# Fitting an antibody to the greasy and charged surfaces of RsfS

This site on ribosomal silencing factor RsfS, from Bacteroidota, poses a mixed chemical problem. Aromatic rings and leucines lie beside acidic and basic side chains, so a binder has to cover greasy surface without stranding charges away from water.

Here the binder is an antibody Fv, and each candidate is built on and compared with the current lead, the best design so far. All structures and outcomes are computed predictions, not experimental results.

The target sequence: MVKTVKDPLVSKLTKALKSKKAQNILVLDMRETGQNVCDFFIICHGTSGVQAQGIAENSIRELRKEEGFKPIQVEGLANAEWILVDYGNVVAHIFREDMREFFRLEDLWADAKITTV

The starting Fv: VH: EVQLLESGGGLVQPGGSLRLSCAASGFDIRLYYMSWVRQAPGKGLEWVSSIIKSPLLTYYADSVKGRFTISRDNSKNTLYLQMNSLRAEDTAVYYCARFGVGKSGSPEYGPVWGQGTTVTVSS VL: QAVLTQPASLSASPGASASLTCTLRSGISVGNRSIYWYQQKPGSPPQYLLRYKSDSDKQQGSGVPSRFSGSKDASANAGILLISGLQSEDEADYYCMIYTFGGGVFGGGTKLTVL

Computed backbone of the complex, before any changes:
Amino acid sequence: MVKTVKDPLVSKLTKALKSKKAQNILVLDMRETGQNVCDFFIICHGTSGVQAQGIAENSIRELRKEEGFKPIQVEGLANAEWILVDYGNVVAHIFREDMREFFRLEDLWADAKITTV
Amino acid sequence: EVQLLESGGGLVQPGGSLRLSCAASGFDIRLYYMSWVRQAPGKGLEWVSSIIKSPLLTYYADSVKGRFTISRDNSKNTLYLQMNSLRAEDTAVYYCARFGVGKSGSPEYGPVWGQGTTVTVSS
Amino acid sequence: QAVLTQPASLSASPGASASLTCTLRSGISVGNRSIYWYQQKPGSPPQYLLRYKSDSDKQQGSGVPSRFSGSKDASANAGILLISGLQSEDEADYYCMIYTFGGGVFGGGTKLTVL
């Protein structure tokens, strides 16, 4: 069962990721875990480094242009194996597919409430 | 061959500082979850700190938070643990560990441990 | 409250089986996470044995005999390490571990004695 997350930034970011065909988008809600780095992770992948890069660049551009959100930090964009886009309380992780399987980031945060988008 | 070699342990007085090093060979530390785990004499294992991708994704046990800092030098393929304000309860063997969950059925992505370096905090 | 609870000791005969439990604290479900197992002999670092999340999502450590296996008991909220065909060399301390909040947590360890 897919549940809608009611955070405006999460909603806008997942919409932007979907528009560029990001795969297997998960929202990890960490607000009730008691020890969290941020409020939300968003985890997804592209099938290639080029697609992962395009997904990330499009989401950053759309959020900045239409919604006025600017990332605090962006890491890994050039090599596109694991791209991190940090908006403060929301951090997006855009992987190349094989790197997502390799890192299994969601296993590290199994305490989170996970929603498929 | 995958290997981790810790160094920098020693005897230090309470309130002192030490910096541990972990030289990695046979793999790129940027591609793994890197951790420090300690074991006090006659006690069990305690997870101390991890660095996952960048300084943004670091973890510290409550017992060391604010006193210990994990870092790495990717050009030297080396993990560090800076330990300040040391206390007697920090006395332990400190292990460097490469962690990763890996794909099902692939042992190459499993955890690897170093041999450890001993830290003794005593007057 | 300890996040992971292991019995302090367990004894079993050569050739028998030992079932080592790792019980998660109430509020932390075993069902959605990987349980890692390590063996440690005196004077040595821990050695990775295996990871178990489900029958379709598990990993045996390099060189670890198939007589070591993982499972879960959902009703007890526990991970289980099964060692069959016990040998004298299996006498060791055994630790379970999970990830939580981006870091790891170990159980207190079980000393297995093979008599």

Numbering runs sequentially along each chain and follows no antibody convention. Binder residues are marked heavy-chain or light-chain.

## CDR-H2 and CDR-L3

Does changing heavy-chain isoleucine 52 to phenylalanine help, hurt or make no difference? It is predicted to hurt, and the starting design stays. The isoleucine rests against the target's Trp82 and Leu108. A rigid ring may be too bulky there, but this candidate cannot be placed reliably on the target, so its contacts are unknown.

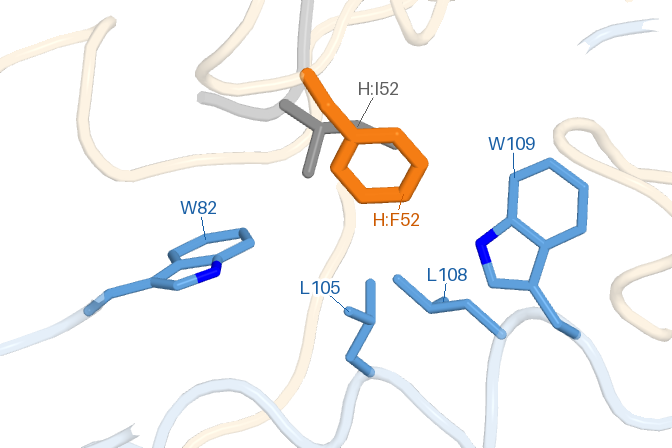
Heavy-chain isoleucine 52 (gray) to phenylalanine (orange), with target residues Trp82, Leu105, Leu108 and Trp109 in blue. The close-ups each come from a single predicted structure, whose polar contacts are dashed; the discussion ignores those that don't recur across predictions.

With light-chain threonine 100 changed to tyrosine, would the binder be expected to hold on more firmly? Yes, far more firmly in the prediction, and this becomes the current lead. The local contacts do not explain why: threonine hydrogen-bonds to the target's Asp111, which tyrosine only grazes.

A wider rearrangement may matter. Heavy-chain Ile52 and Leu57 gain target Phe103 and His93, respectively, while heavy-chain Tyr33 lets go of target Trp82 and Phe103.

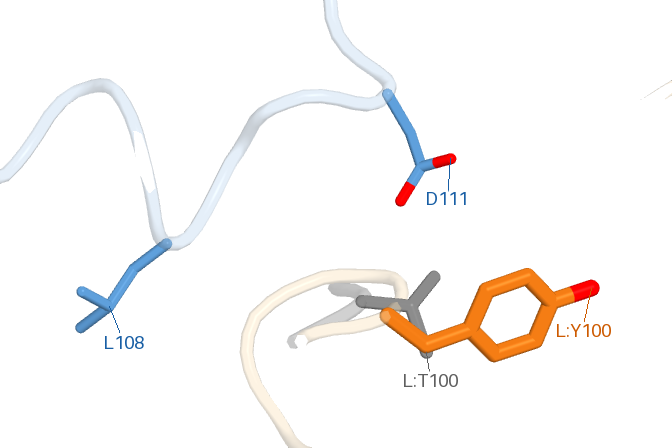
Light-chain threonine 100 to tyrosine, beside target Leu108 and Asp111.

What does changing light-chain phenylalanine 101 to asparagine do to predicted binding? There is no meaningful shift, so the edit is not kept. Packing against target Thr33 gives way to a hydrogen bond with its backbone, perhaps an even trade, and the binder's backbone still bonds to target Asp111.

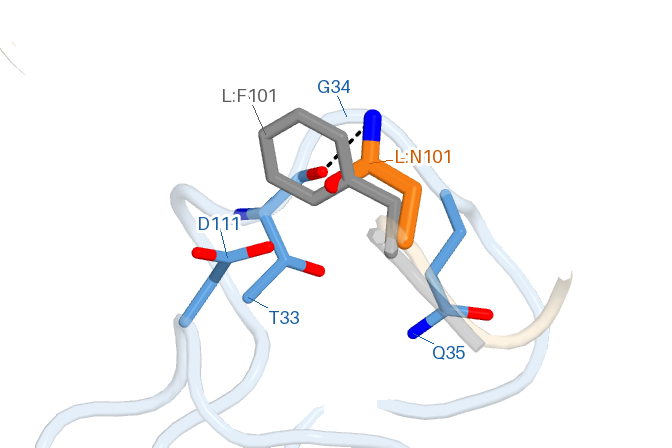
Light-chain phenylalanine 101 to asparagine, with target Thr33, Gly34, Gln35 and Asp111.

Is pairing heavy-chain arginine 30 to serine with light-chain phenylalanine 101 to asparagine helpful, harmful or neutral? Harmful, by the prediction, and both are dropped. The arginine brushes target Phe103, whereas serine finds no lasting contact. The asparagine now leans on target Gln35 in place of the ring's Thr33 and Asp111, and heavy-chain Leu57 loses target His93. Since asparagine alone is neutral, the cost probably comes from the serine or the combination.

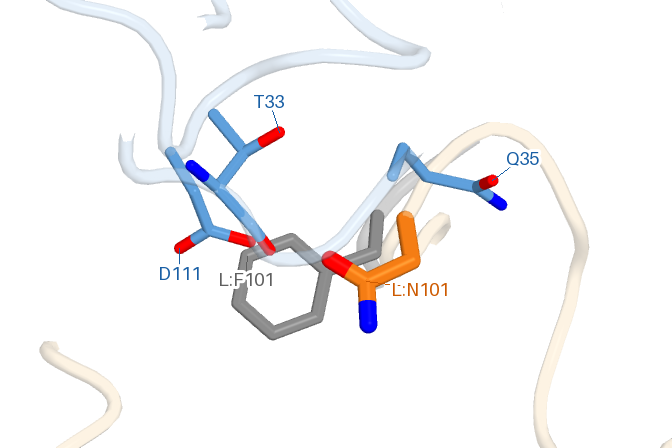
Light-chain phenylalanine 101 to asparagine, near target Thr33, Gln35 and Asp111.

## The heavy chain and the hydrophobic patch

Would changing heavy-chain tyrosine 59 to isoleucine tighten the modelled grip? No, it stays about the same, and the current lead stands. Tyrosine lies against target Gln35, while isoleucine only skims Gln35 and Trp109. Heavy-chain Ile52 trades target Phe103 for Leu108, and heavy-chain Leu57 loses target His93. The tyrosine ring appears dispensable.

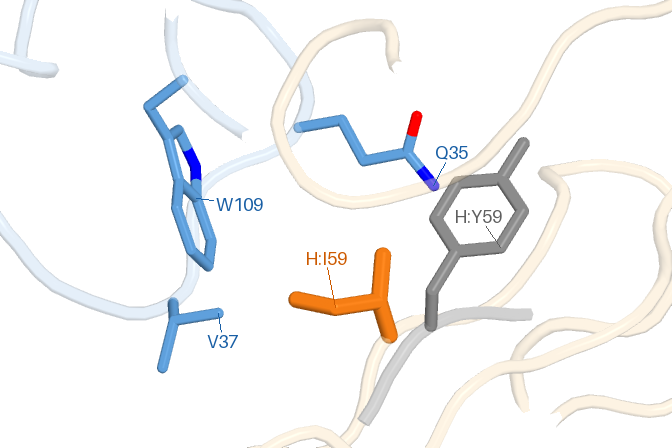
Heavy-chain tyrosine 59 to isoleucine, with target Gln35, Val37 and Trp109.

What is the predicted outcome of changing heavy-chain tyrosine 33 to isoleucine? A large reduction in computed binding, so tyrosine stays. Both side chains touch target Leu108, but their neighbors shift. Heavy-chain Ile52 loses target Phe103 and heavy-chain Leu57 loses target Trp82 and His93, although heavy-chain Tyr59 gains target Val37 and Trp109. The broad ring may brace the surrounding packing.

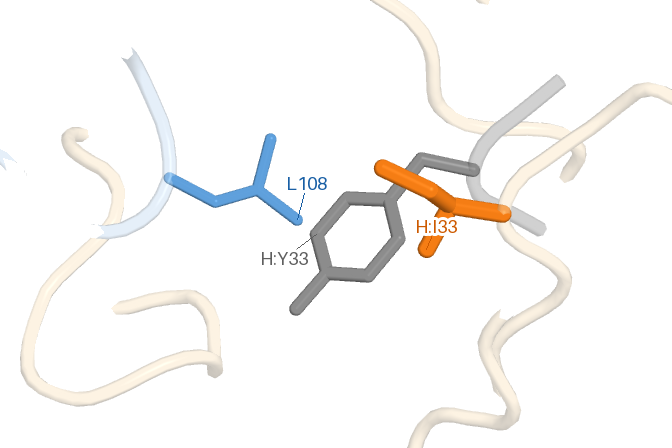
Heavy-chain tyrosine 33 to isoleucine, next to target Leu108.

Does changing heavy-chain leucine 57 to phenylalanine help, hurt or leave things level? It hurts predicted binding and is set aside. Leucine nestles among target Phe41, Trp82, Leu84 and His93. The ring reaches target Val37 but gives up Trp82, suggesting that shape matters here as well as greasiness.

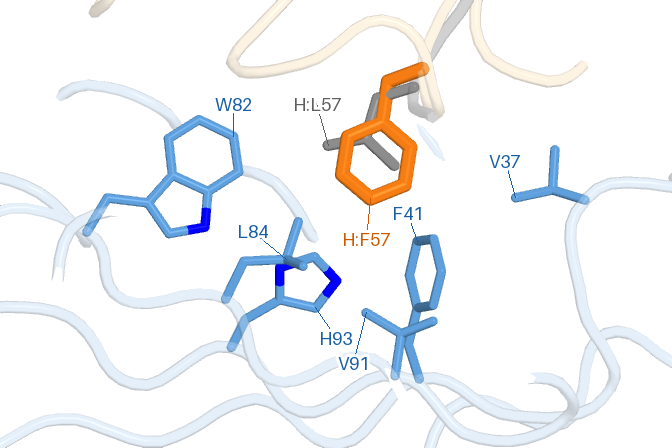
Heavy-chain leucine 57 to phenylalanine, among target Val37, Phe41, Trp82, Leu84 and His93.

## Backbone contacts and charged neighbors

With heavy-chain lysine 53 changed to tyrosine and light-chain glycine 102 to isoleucine, would the predicted hold be firmer? No, it is computed to be far weaker, and neither edit is kept. Tyrosine preserves lysine's contacts with target Trp82 and Leu84 and adds Glu75. Isoleucine meets target Gln35 and Trp109, but glycine's backbone hydrogen bond to target Leu108 disappears. Heavy-chain Leu57 also loses target Trp82 and Leu84. Added bulk at either position could be responsible.

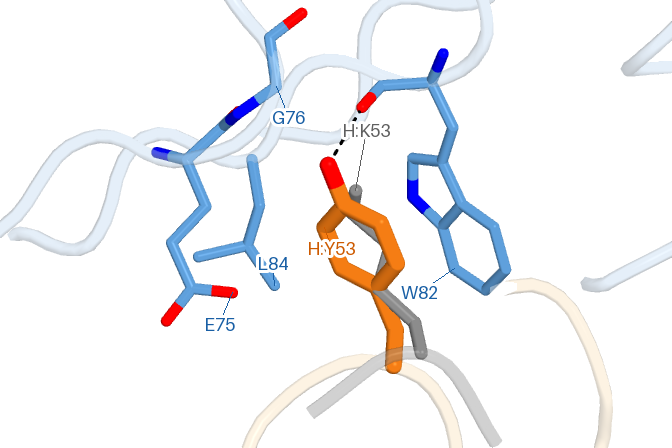
Heavy-chain lysine 53 to tyrosine, with target Glu75, Gly76, Trp82 and Leu84.

What comes of changing heavy-chain valine 101 to arginine and light-chain glycine 102 to methionine? Predicted binding falls sharply, and the current lead stands. Valine rests on target Arg104, whereas arginine bonds to the target backbone there but brings like charges together. Methionine touches target Gln35, Val37 and Trp109, and the backbone bond to Leu108 is again lost. Light-chain Phe101 also leaves target Asp111. Repulsion and crowding are both plausible, and this pair cannot separate them.

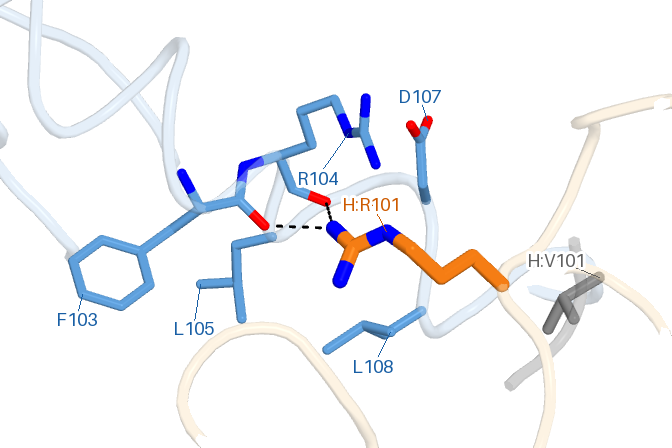
Heavy-chain valine 101 to arginine, with the old binder laid onto the new pose near target Phe103, Arg104, Asp107 and Leu108.

Do light-chain tyrosine 100 to arginine and phenylalanine 101 to asparagine together help, hurt or change nothing? They are predicted to help, and both enter the current lead. Where tyrosine grazes target Asp111, arginine forms a salt bridge. Asparagine exchanges the ring's contacts with target Thr33 and Asp111 for a backbone bond to Leu108, and heavy-chain Tyr33 regains its bond to the backbone of target Phe103. Charge pairing is a plausible explanation, though the arginine is not tested alone.

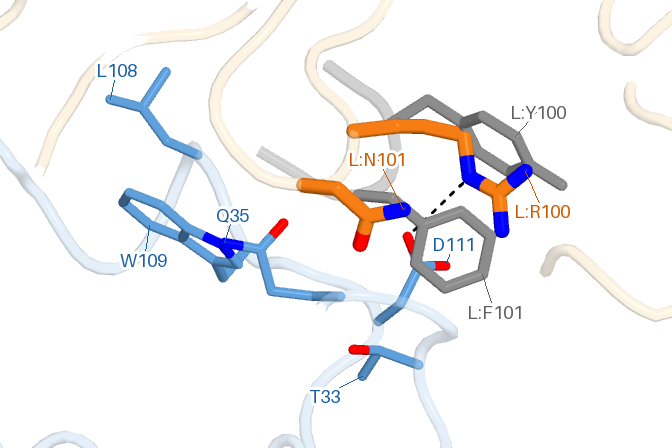
Light-chain tyrosine 100 to arginine and phenylalanine 101 to asparagine, with target Thr33, Gln35, Leu108 and Asp111.

## Beside the target's Trp82

Would changing heavy-chain lysine 53 to serine give a firmer predicted hold? No, a looser one, so lysine stays. Lysine hydrogen-bonds to the backbone of target Trp82 and lies against Trp82 and Leu84. Serine keeps only the Trp82 packing, probably for lack of reach, and heavy-chain Leu56 and Leu57 lose some packing too.

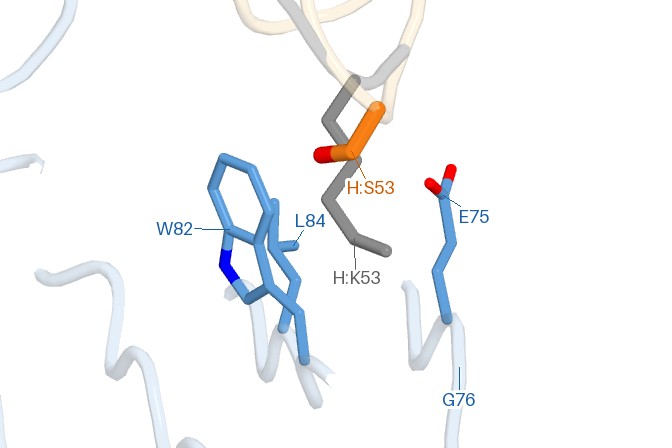
Heavy-chain lysine 53 to serine, near target Glu75, Gly76, Trp82 and Leu84.

What is the outcome of changing heavy-chain lysine 53 to threonine? A reduction in predicted binding, and the edit is dropped. Threonine also touches target Trp82 while missing its backbone and Leu84. Its extra methyl group apparently cannot replace lysine's long, amine-tipped chain.

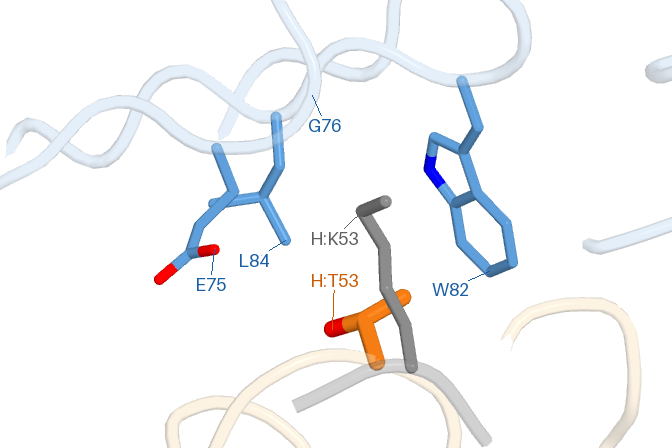
Heavy-chain lysine 53 to threonine, near target Glu75, Gly76, Trp82 and Leu84.

## Along the target's helices and strands

Is changing light-chain tyrosine 99 to arginine helpful, harmful or neutral? Very harmful in the prediction, so tyrosine stays. Both residues contact target Leu108. Heavy-chain Lys53 loses target Leu84, but other contacts appear, so the contacts alone do not explain the drop. Placing a charge against a greasy leucine may be costly.

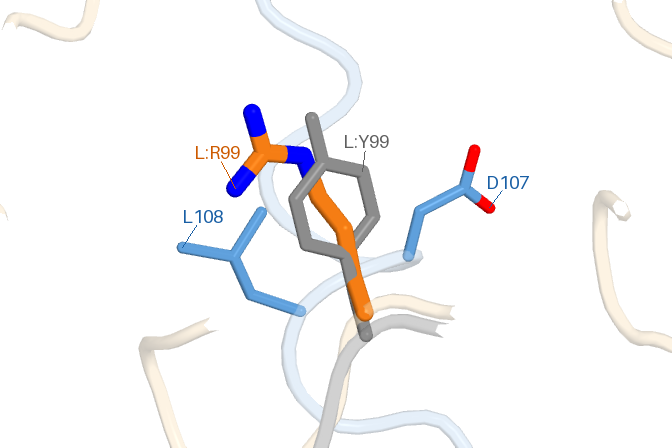
Light-chain tyrosine 99 to arginine, beside target Asp107 and Leu108.

With light-chain serine 34 changed to isoleucine, would the modelled binder hold on more firmly? Yes, it is expected to, and this becomes the current lead. Serine has no steady partner on the target, while isoleucine reaches target Asp107, probably filling unused space. Light-chain Asn101 moves its backbone bond from target Leu108 to Asp111, and heavy-chain Tyr33 loses its bond to target Phe103.

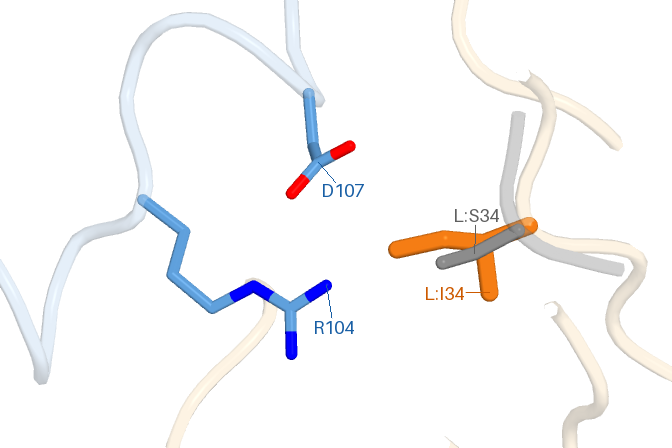
Light-chain serine 34 to isoleucine, with target Arg104 and Asp107.

What does changing heavy-chain leucine 57 to asparagine do? It reduces predicted binding and is not kept. Leucine now contacts target Phe41, Trp82, Leu84, His93 and Trp109, whereas asparagine only brushes Phe41, Trp82 and Leu84. Heavy-chain Leu56 also loses target Val91. Though similar in size, a polar amide seems poorly suited to this greasy patch.

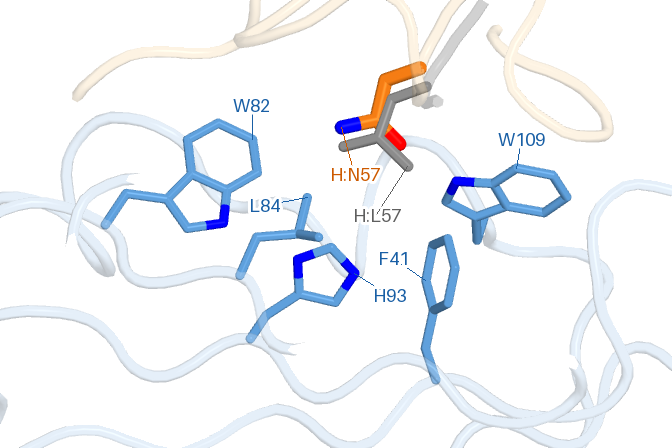
Heavy-chain leucine 57 to asparagine, among target Phe41, Trp82, Leu84, His93 and Trp109.

## The whole interface

The best design carries three light-chain edits: serine 34 to isoleucine, threonine 100 to arginine and phenylalanine 101 to asparagine. It is predicted to bind far better than the start, with a confidently modelled interface.

Its sequence: VH: EVQLLESGGGLVQPGGSLRLSCAASGFDIRLYYMSWVRQAPGKGLEWVSSIIKSPLLTYYADSVKGRFTISRDNSKNTLYLQMNSLRAEDTAVYYCARFGVGKSGSPEYGPVWGQGTTVTVSS VL: QAVLTQPASLSASPGASASLTCTLRSGISVGNRIIYWYQQKPGSPPQYLLRYKSDSDKQQGSGVPSRFSGSKDASANAGILLISGLQSEDEADYYCMIYRNGGGVFGGGTKLTVL

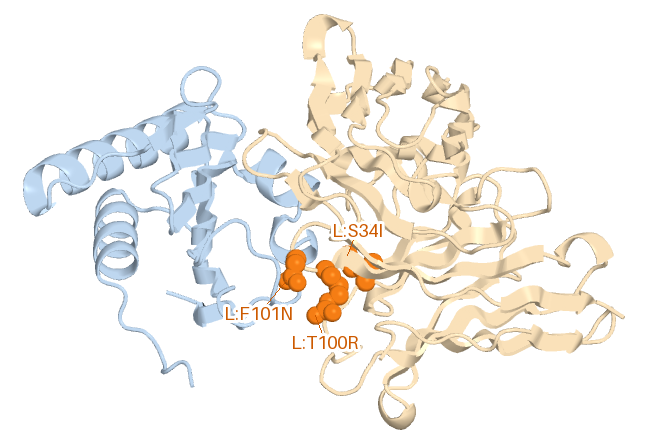
The final complex, with the target pale blue, the binder pale orange and side chains that differ from the start as orange spheres.

Against the target's strands, the predictions favor aliphatic side chains at heavy-chain Ile52 and Leu57, with a long hydrogen-bond donor at heavy-chain Lys53. Against target Leu108, they favor the rings of heavy-chain Tyr33 and light-chain Tyr99. Near the acidic residues, they favor light-chain Ile34 resting on target Asp107 and the pair of light-chain Arg100 and Asn101 meeting target Asp111.

They disfavor phenylalanine at heavy-chain 52 or 57, asparagine at heavy-chain 57, short side chains at heavy-chain 53, isoleucine at heavy-chain 33 and arginine at light-chain 99. More tentatively, because the evidence comes from paired edits, they favor keeping heavy-chain Arg30, leaving heavy-chain Val101 uncharged beside target Arg104, and preserving light-chain Gly102 with its backbone bond to target Leu108.